# Tuning a nanobody against a CdiI immunity protein

The target was a CdiI immunity protein domain-containing protein from an unclassified Frigoribacterium. The nanobody's site on it spanned helices and loops, with an acidic stretch beside a patch of aromatic and aliphatic side chains. All structures and binding effects here are computational predictions, not experimental measurements.

Target sequence: MVRGFRGFPRRRDANVGEPRRSQAWRDLVDRVLVELNALDPYGLEPGAEDGAPWDEYELEAVPMVRELIVARGITGDRVDAIWTVWFGETLSGRTDPSRFEEFLARLNAMGPWPDERS

Starting nanobody: EVQLLESGGGEVQPGGSLRLSCAASGFTFDRSASHWYRQAPGKQREWVSTIRFRGITFYASSVKGRFTISRDNAKNTLYLQMSSLRAEDTAVYYCAKSDLSPGEEGVITYWGQGTLVTVKP

Residues are numbered sequentially along each chain, without an antibody numbering scheme. At the start, the nanobody's second binding loop, CDR2, presented Arg52 and Arg54 to the target's acidic Asp55, Glu56 and Glu60. Side chains from CDR1 and CDR3 gathered around target Trp86, while framework Trp47 lay against target Phe87 and Gly88. A script chose the mutations, and each mutant was compared with the incumbent, the best design so far.

## 1. R52V and F58W

The R52V and F58W mutant was predicted to bind far worse than the starting design. In CDR2, Arg52 had formed salt bridges with target Glu56 and Glu60 and a hydrogen bond to the Glu56 backbone, while Phe58 had rested on target Tyr42 and Phe87. The mutant could not be placed reliably. Valine lacks arginine's charge and reach, a plausible cause, though the larger ring at 58 may also have mattered.

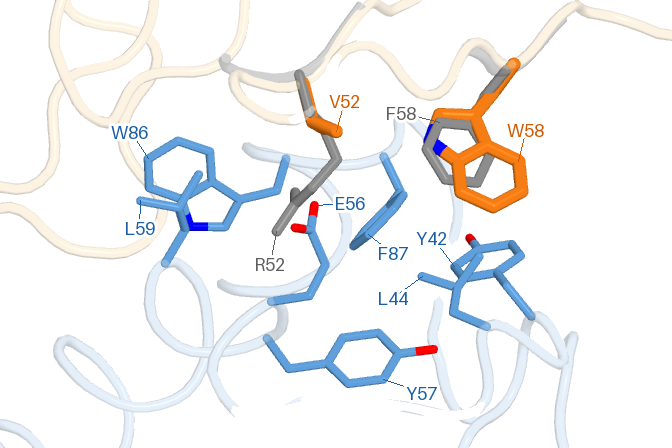
R52V and F58W near target Tyr42, Glu56 and Phe87, with old side chains in gray, new ones in orange and target residues in blue. Only one of the repeated predictions is pictured each time, with dashes for its possible hydrogen bonds; only those that persist from model to model count as bonds in the text.

## 2. E105W and V107K

With E105W and V107K, both in CDR3, predicted binding was weaker. Trp105 lay against target Val62 and Arg66, where glutamate had only grazed Arg66. However, Val107 had fitted against target Pro63, Val85 and Trp86, and lysine merely brushed Val85. The nanobody shifted, and its Arg54 left target Pro53. Putting a charge on that nonpolar patch may have cost more than the tryptophan gained.

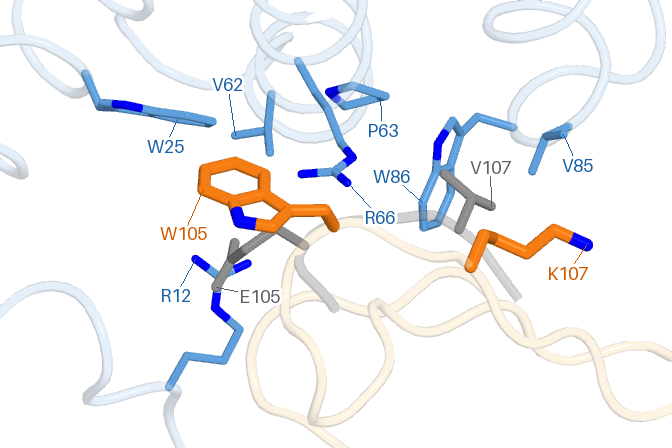
E105W and V107K with target Val62, Pro63, Arg66 and Val85.

## 3. R52T and E105D

Pairing R52T with E105D was computed to be strongly unfavorable, and no dependable binding geometry emerged. The change at binder position 105 kept the charge of a residue that scarcely reached target Arg66. Suspicion therefore fell on Thr52, which is too short and neutral to reproduce arginine's salt bridges.

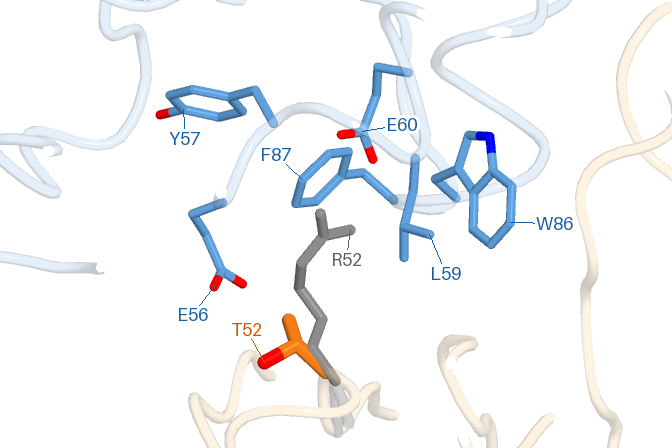
R52T with target Glu56, Leu59 and Glu60.

## 4. R54W and P102W

R54W with P102W gave a poorer predicted binder. In CDR2, Trp54 touched target Pro53 and Glu56 but gave up arginine's salt bridges to Asp55 and Glu56. In CDR3, Trp102 reached target Glu18 and Pro19, where proline had made no lasting contact. Binder Ile56 also gained target Leu44, while binder Phe53 lost target Leu59. The added nonpolar surface apparently did not repay the lost charge pairing.

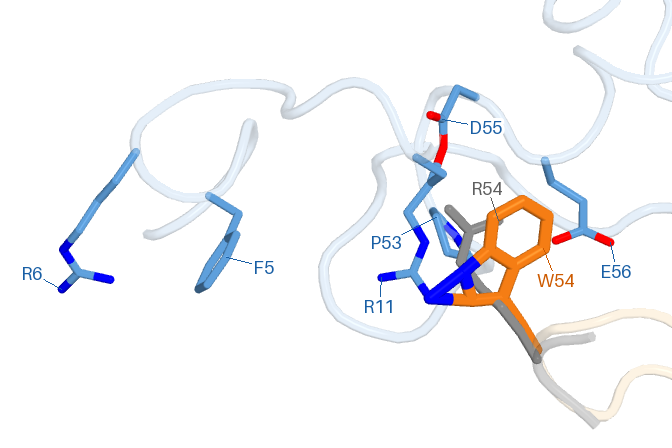
R54W beside target Pro53, Asp55 and Glu56.

## 5. F53H and S98T

The F53H and S98T mutant was predicted to bind far better and became the incumbent. In CDR3, Ser98 had simply leaned on target Trp86. Threonine kept that contact, nestled against target Val85 and hydrogen-bonded to its backbone. Its extra methyl group may both fill space and orient the hydroxyl. In CDR2, Phe53 had contacted target Phe5 and Leu59, whereas histidine only skimmed Leu59. The contacts pointed toward Thr98, but neither mutation was tested alone.

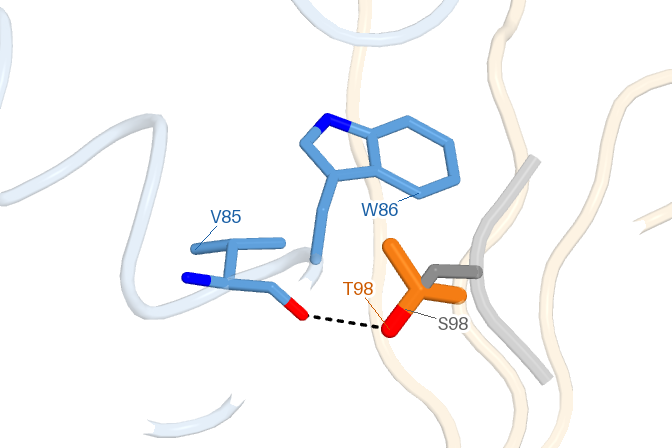
S98T beside target Val85 and Trp86.

## 6. R31N and L100M

Adding R31N and L100M to the new incumbent weakened predicted binding. Leu100 in CDR3 had spanned target Leu59, Val62 and Trp86, and methionine kept only Trp86. In CDR1, Asn31 lost arginine's faint contacts with target Leu59 and Trp86. The nanobody moved, gaining contacts with target Tyr42, Leu44 and Pro53, but its His35 left target Trp86 and its Arg52 left target Phe87. Branched leucine may fit this patch better than flexible methionine.

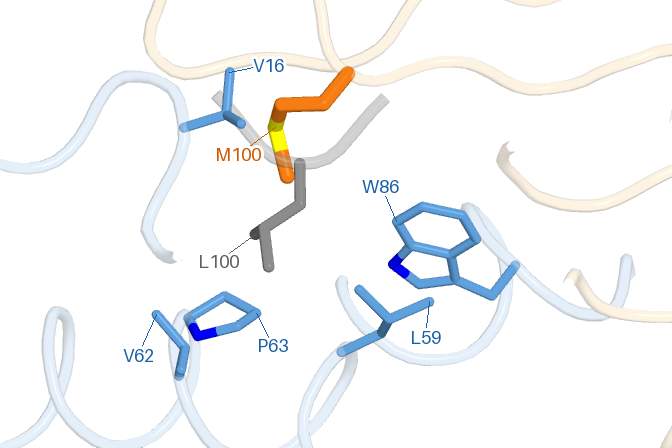
L100M among target Leu59, Val62 and Trp86.

## 7. S32Y and E104W

Together, S32Y and E104W were computed to be highly unfavorable. In CDR1, Ser32 had lightly touched target Leu59 and Trp86, and tyrosine settled on Leu59. In CDR3, position 104 traded a marginal contact with target Arg66 for equally marginal ones with Ala14 and Arg21. As the nanobody shifted, its His35 lost target Trp86 and its Leu100 lost target Val62, suggesting that the added bulk disturbed the existing fit.

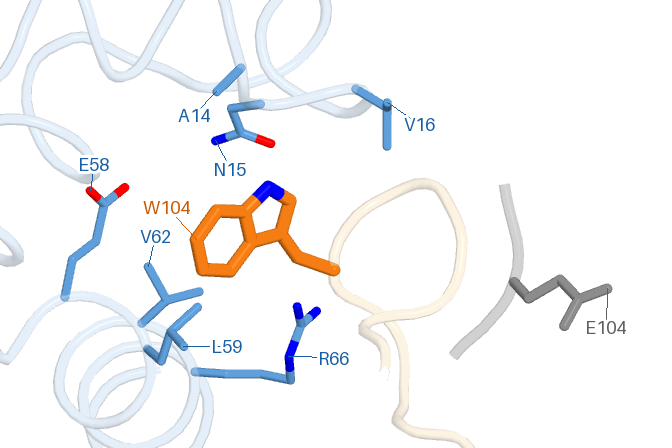
E104W with target Ala14, Val62 and Arg66.

## 8. R31H and E105M

The mutant carrying R31H and E105M was predicted to bind worse. His31 lost arginine's light touch on target Leu59 and Trp86, while Met105 reached target Ala81 instead of grazing Arg66. The binding geometry also changed, but these small contact differences did not clearly explain the result.

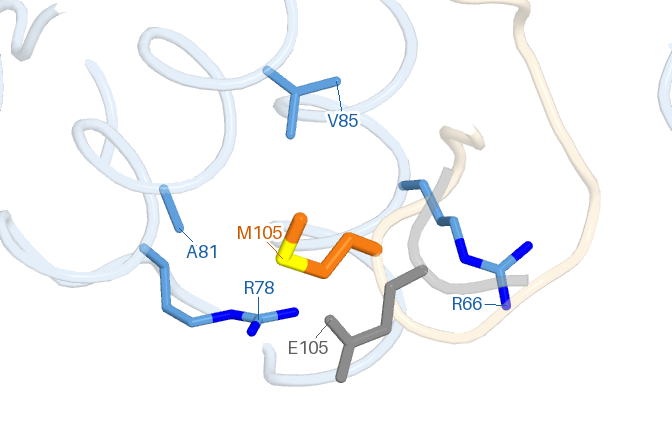
E105M near target Arg66 and Ala81.

## 9. I56K and F58W

Predicted binding was much weaker with I56K and F58W in CDR2. Ile56 had lain against target Glu56, whereas lysine contacted target Leu44 and formed no salt bridge. Trp58 retained target Tyr42 and Phe87 but lost Leu44. Binder Thr50 gained a hydrogen bond to the backbone of target Trp86, yet binder Arg52 lost its salt bridge to target Glu56. Disturbing that arginine indirectly may have been the main cost.

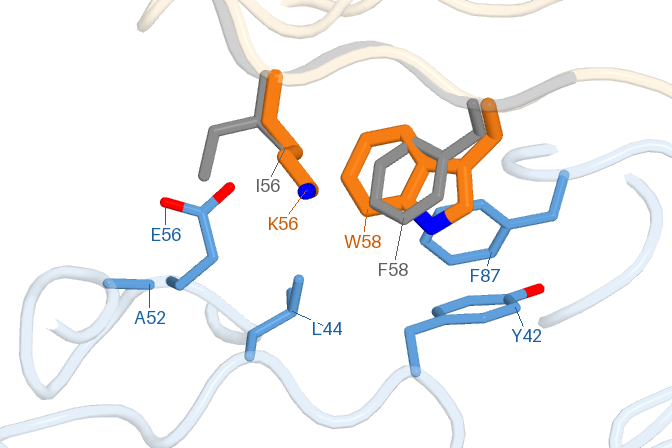
I56K and F58W with target Tyr42, Leu44, Glu56 and Phe87.

## 10. R52W and H53F

Combining R52W with the reversion H53F produced a far poorer predicted binder, with no reliable placement on the target. Binder His53 had only skimmed target Leu59, and phenylalanine had been accommodated there at the start. The likelier problem was Trp52, which is large but has no charge to offer target Glu56 and Glu60.

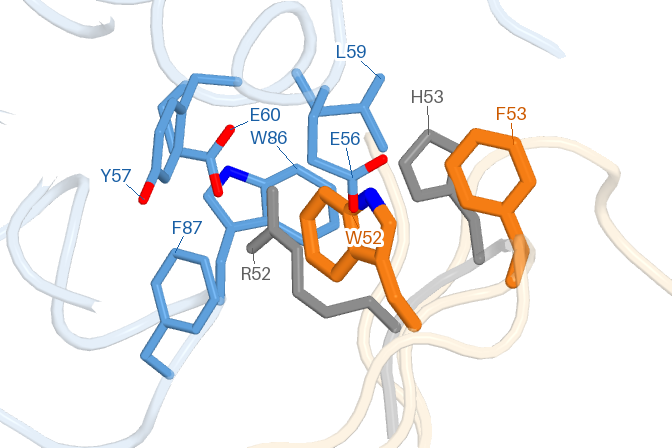
R52W and H53F near target Glu56, Leu59 and Glu60.

## 11. R52V and F58V

The R52V and F58V mutant was predicted to bind much worse, and its position on the target was uncertain. Valine at 58 removed the ring that had met target Tyr42, Leu44 and Phe87. Binder Val52 had now fared badly with both a larger and a smaller residue at 58, consistent with the missing arginine being a shared cause.

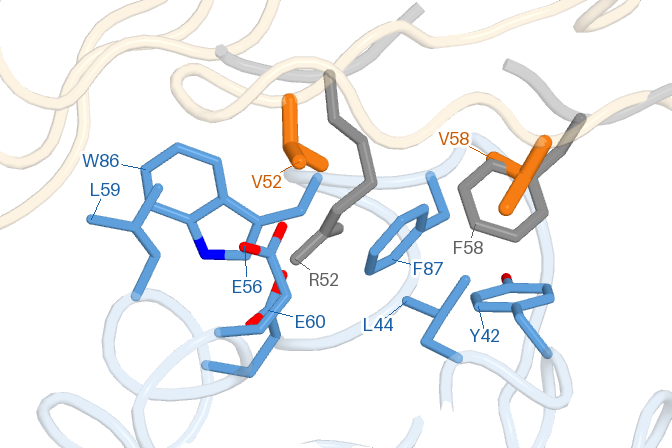
R52V and F58V with target Tyr42, Glu56, Glu60 and Phe87.

## 12. D99V and P102R

D99V and P102R made a better predicted binder, and both CDR3 mutations were carried forward. Val99, like the aspartate before it, only brushed target Trp86. Arg102 had no persistent partner, whereas proline had grazed target Arg21. These contacts did not explain the gain. The nanobody did shift, so a change in loop shape is possible, as is a benefit from more positive charge near an acidic site.

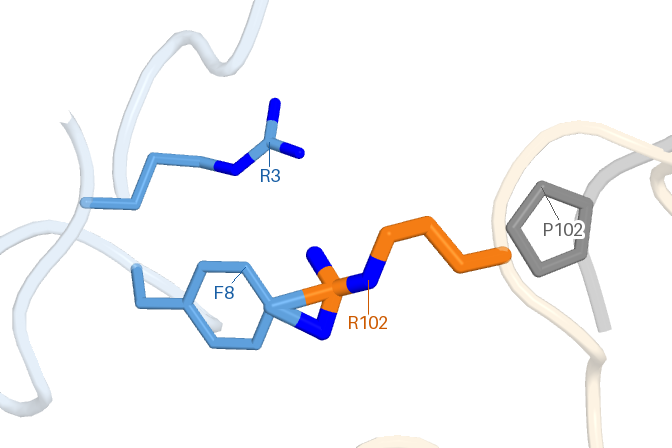
P102R with target Arg3 and Phe8.

## 13. R54Y and E105K

The combination of R54Y and E105K was computed to be unfavorable. Tyr54 lay along target Pro53, Asp55 and Glu56 and hydrogen-bonded to Asp55, but arginine's salt bridges were gone. In the incumbent, binder Glu105 had paired with target Arg21 and rested against Arg66. Lysine held neither in the repositioned complex. Both mutations removed complementary charges, so either could have been responsible.

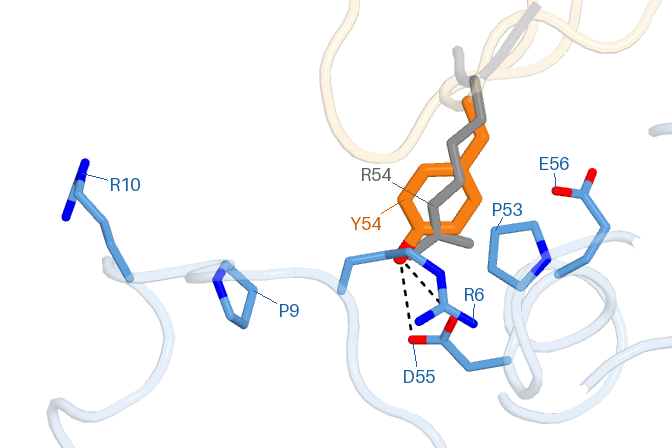
R54Y beside target Pro53, Asp55 and Glu56.

## 14. F29S and G103D

With F29S and G103D, predicted binding was stronger, and this mutant became the incumbent. In CDR3, Gly103 had hardly reached target Glu18 and Arg21. Asp103 hydrogen-bonded to Arg21 through its own backbone, and neighboring Glu104 gained a hydrogen bond to target Trp25. Replacing flexible glycine may have settled the loop. Position 29 in CDR1 made no lasting contact before or after, though it could have contributed indirectly.

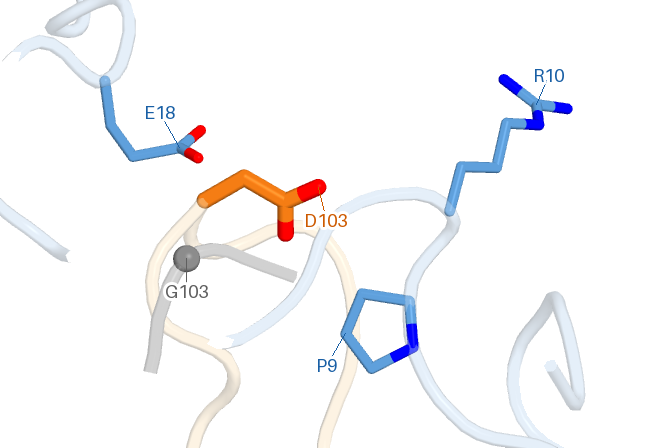
G103D with target Pro9, Arg10 and Glu18.

## 15. R52I and Y110M

R52I plus Y110M left predicted binding far weaker, and the complex could not be modelled with confidence. Tyr110 in CDR3 had no regular contact to lose. Binder Arg52, besides its polar bonds, had lain against target Leu59 and Phe87. Isoleucine could at best imitate that nonpolar role, which was probably not enough.

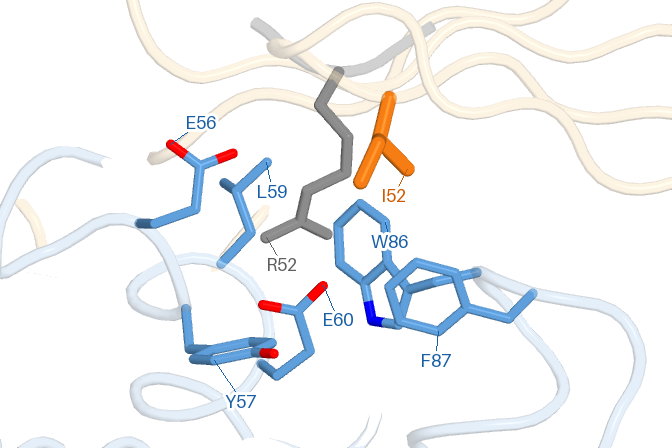
R52I among target Glu56, Leu59, Glu60 and Phe87.

## 16. R52I and R102W

The R52I and R102W mutant was a much poorer predicted binder, again without a trustworthy placement. In the incumbent, binder Arg102 had come to touch and hydrogen-bond with target Asn15, so both replaced arginines had partners. The similar result for the previous R52I mutant suggested that the change at 52 could account for the damage.

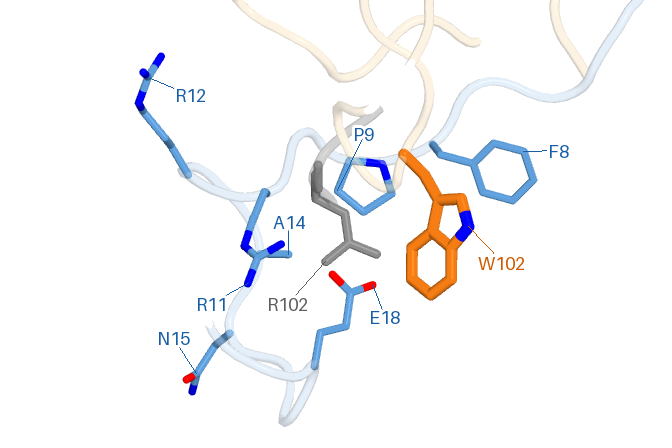
R102W near target Ala14, Asn15 and Glu18.

## 17. R31L and R52Y

Introducing R31L and R52Y was computed to be very unfavorable. Tyr52 contacted target Glu56 and Phe87 and hydrogen-bonded to Glu60, but could form no salt bridges. Binder Arg31, though close to the like-charged target Arg26, had by now paired with target Glu58 and leaned on Leu59. Leucine only grazed Leu59. The nanobody shifted, its Thr50 gaining a hydrogen bond to the target Trp86 backbone and its Glu104 losing target Trp25 and Val62. Neutral contacts seemed a poor substitute for charge pairs.

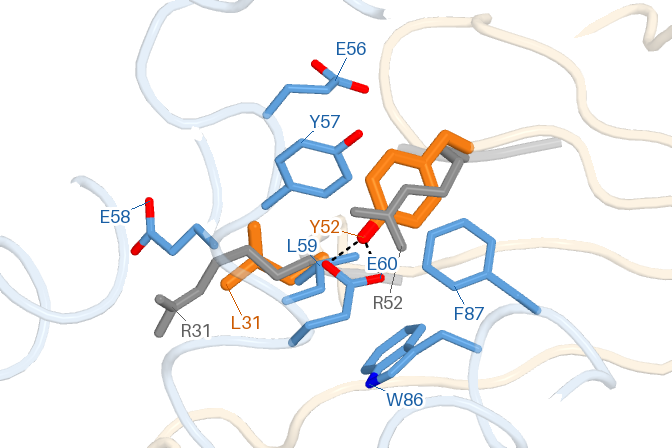
R31L and R52Y with target Glu56, Glu58, Leu59 and Glu60.

## 18. R102S and G106A

R102S and G106A left predicted binding about the same, so the incumbent stayed. Ser102 gave up arginine's hydrogen bond and contact with target Asn15, while position 106, also in CDR3, had no stable partner as either glycine or alanine. Unless the mutations offset each other, the Asn15 contact was worth little.

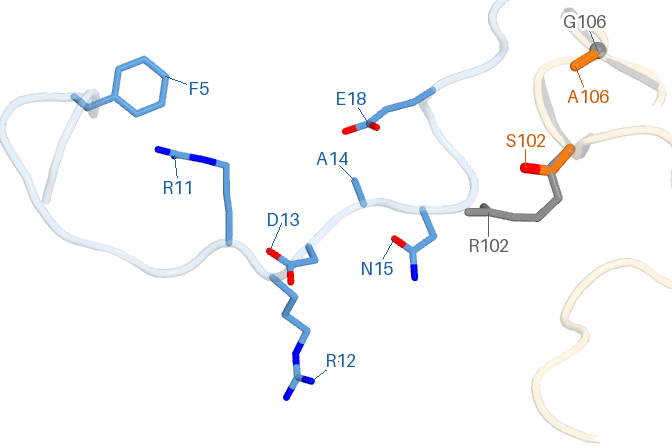
R102S and G106A near target Asp13, Ala14 and Asn15.

## 19. R31M and A33W

The mutant with R31M and A33W in CDR1 was predicted to bind far worse. Met31 lost arginine's contacts, including the salt bridge to target Glu58. Ala33 had sat against target Trp86, but tryptophan met Leu59 instead. The displaced nanobody picked up other contacts at target Gly51, Pro53 and Leu59, while its Arg52 and His53 left Leu59 and its Arg54 lost the salt bridge to target Asp55. There was probably too little room for a large ring at 33.

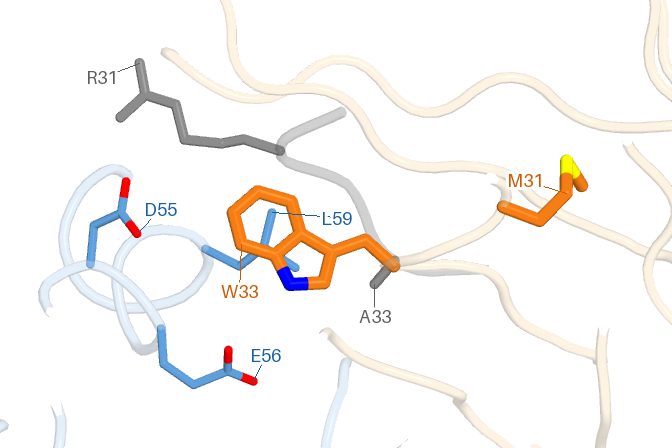
R31M and A33W with target Asp55, Glu56 and Leu59.

## The best design

Mutant 14 was the best overall and was predicted to bind far better than the start, with a confidently modelled interface. It carried F29S, F53H, S98T, D99V, P102R and G103D.

Final nanobody: EVQLLESGGGEVQPGGSLRLSCAASGFTSDRSASHWYRQAPGKQREWVSTIRHRGITFYASSVKGRFTISRDNAKNTLYLQMSSLRAEDTAVYYCAKTVLSRDEEGVITYWGQGTLVTVKP

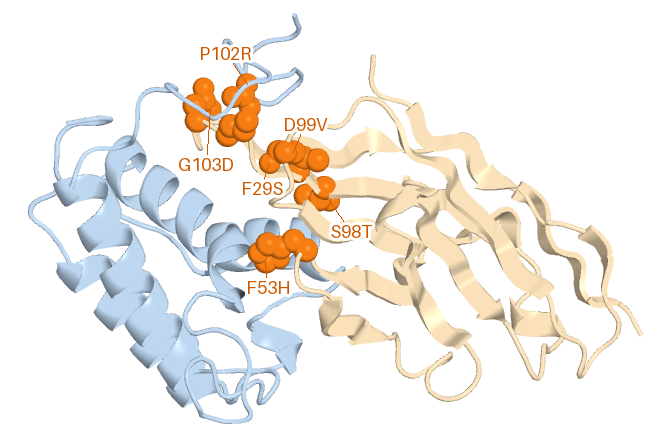
The final complex, with the target in pale blue, the nanobody in pale orange and side chains that differ from the start as orange spheres.

## What this target wants from a binder

The predictions favor well-placed positive charge against the acidic stretch, above all binder Arg52 facing target Glu56 and Glu60. Every mutant that replaced it was predicted to bind far worse, although each carried a second mutation. Binder Arg54 and Arg31 extended this pairing to target Asp55 and Glu58, respectively.

Around target Trp86, the predictions favor a close fit from binder Ala33, His35, Thr98, Leu100 and Val107: a small side chain at 33, branched nonpolar ones at 100 and 107, and at 98 a hydrogen bond to the target Val85 backbone. The binder's hydrophobic Trp47, Ile56 and Phe58 covered the neighboring surface of target Tyr42, Leu44 and Phe87. In CDR3, Asp103 and Glu104 added polar contacts with target Arg21, Trp25 and Arg26.

The predictions argue against neutral residues at binder positions 52 and 54, lysine at 56 or 107, and bulkier rings at 32, 33, 58 or 104, though these lessons all came from paired mutations. Larger side chains often found new contacts, yet predicted binding fell when established salt bridges or the fit around target Trp86 were lost in exchange.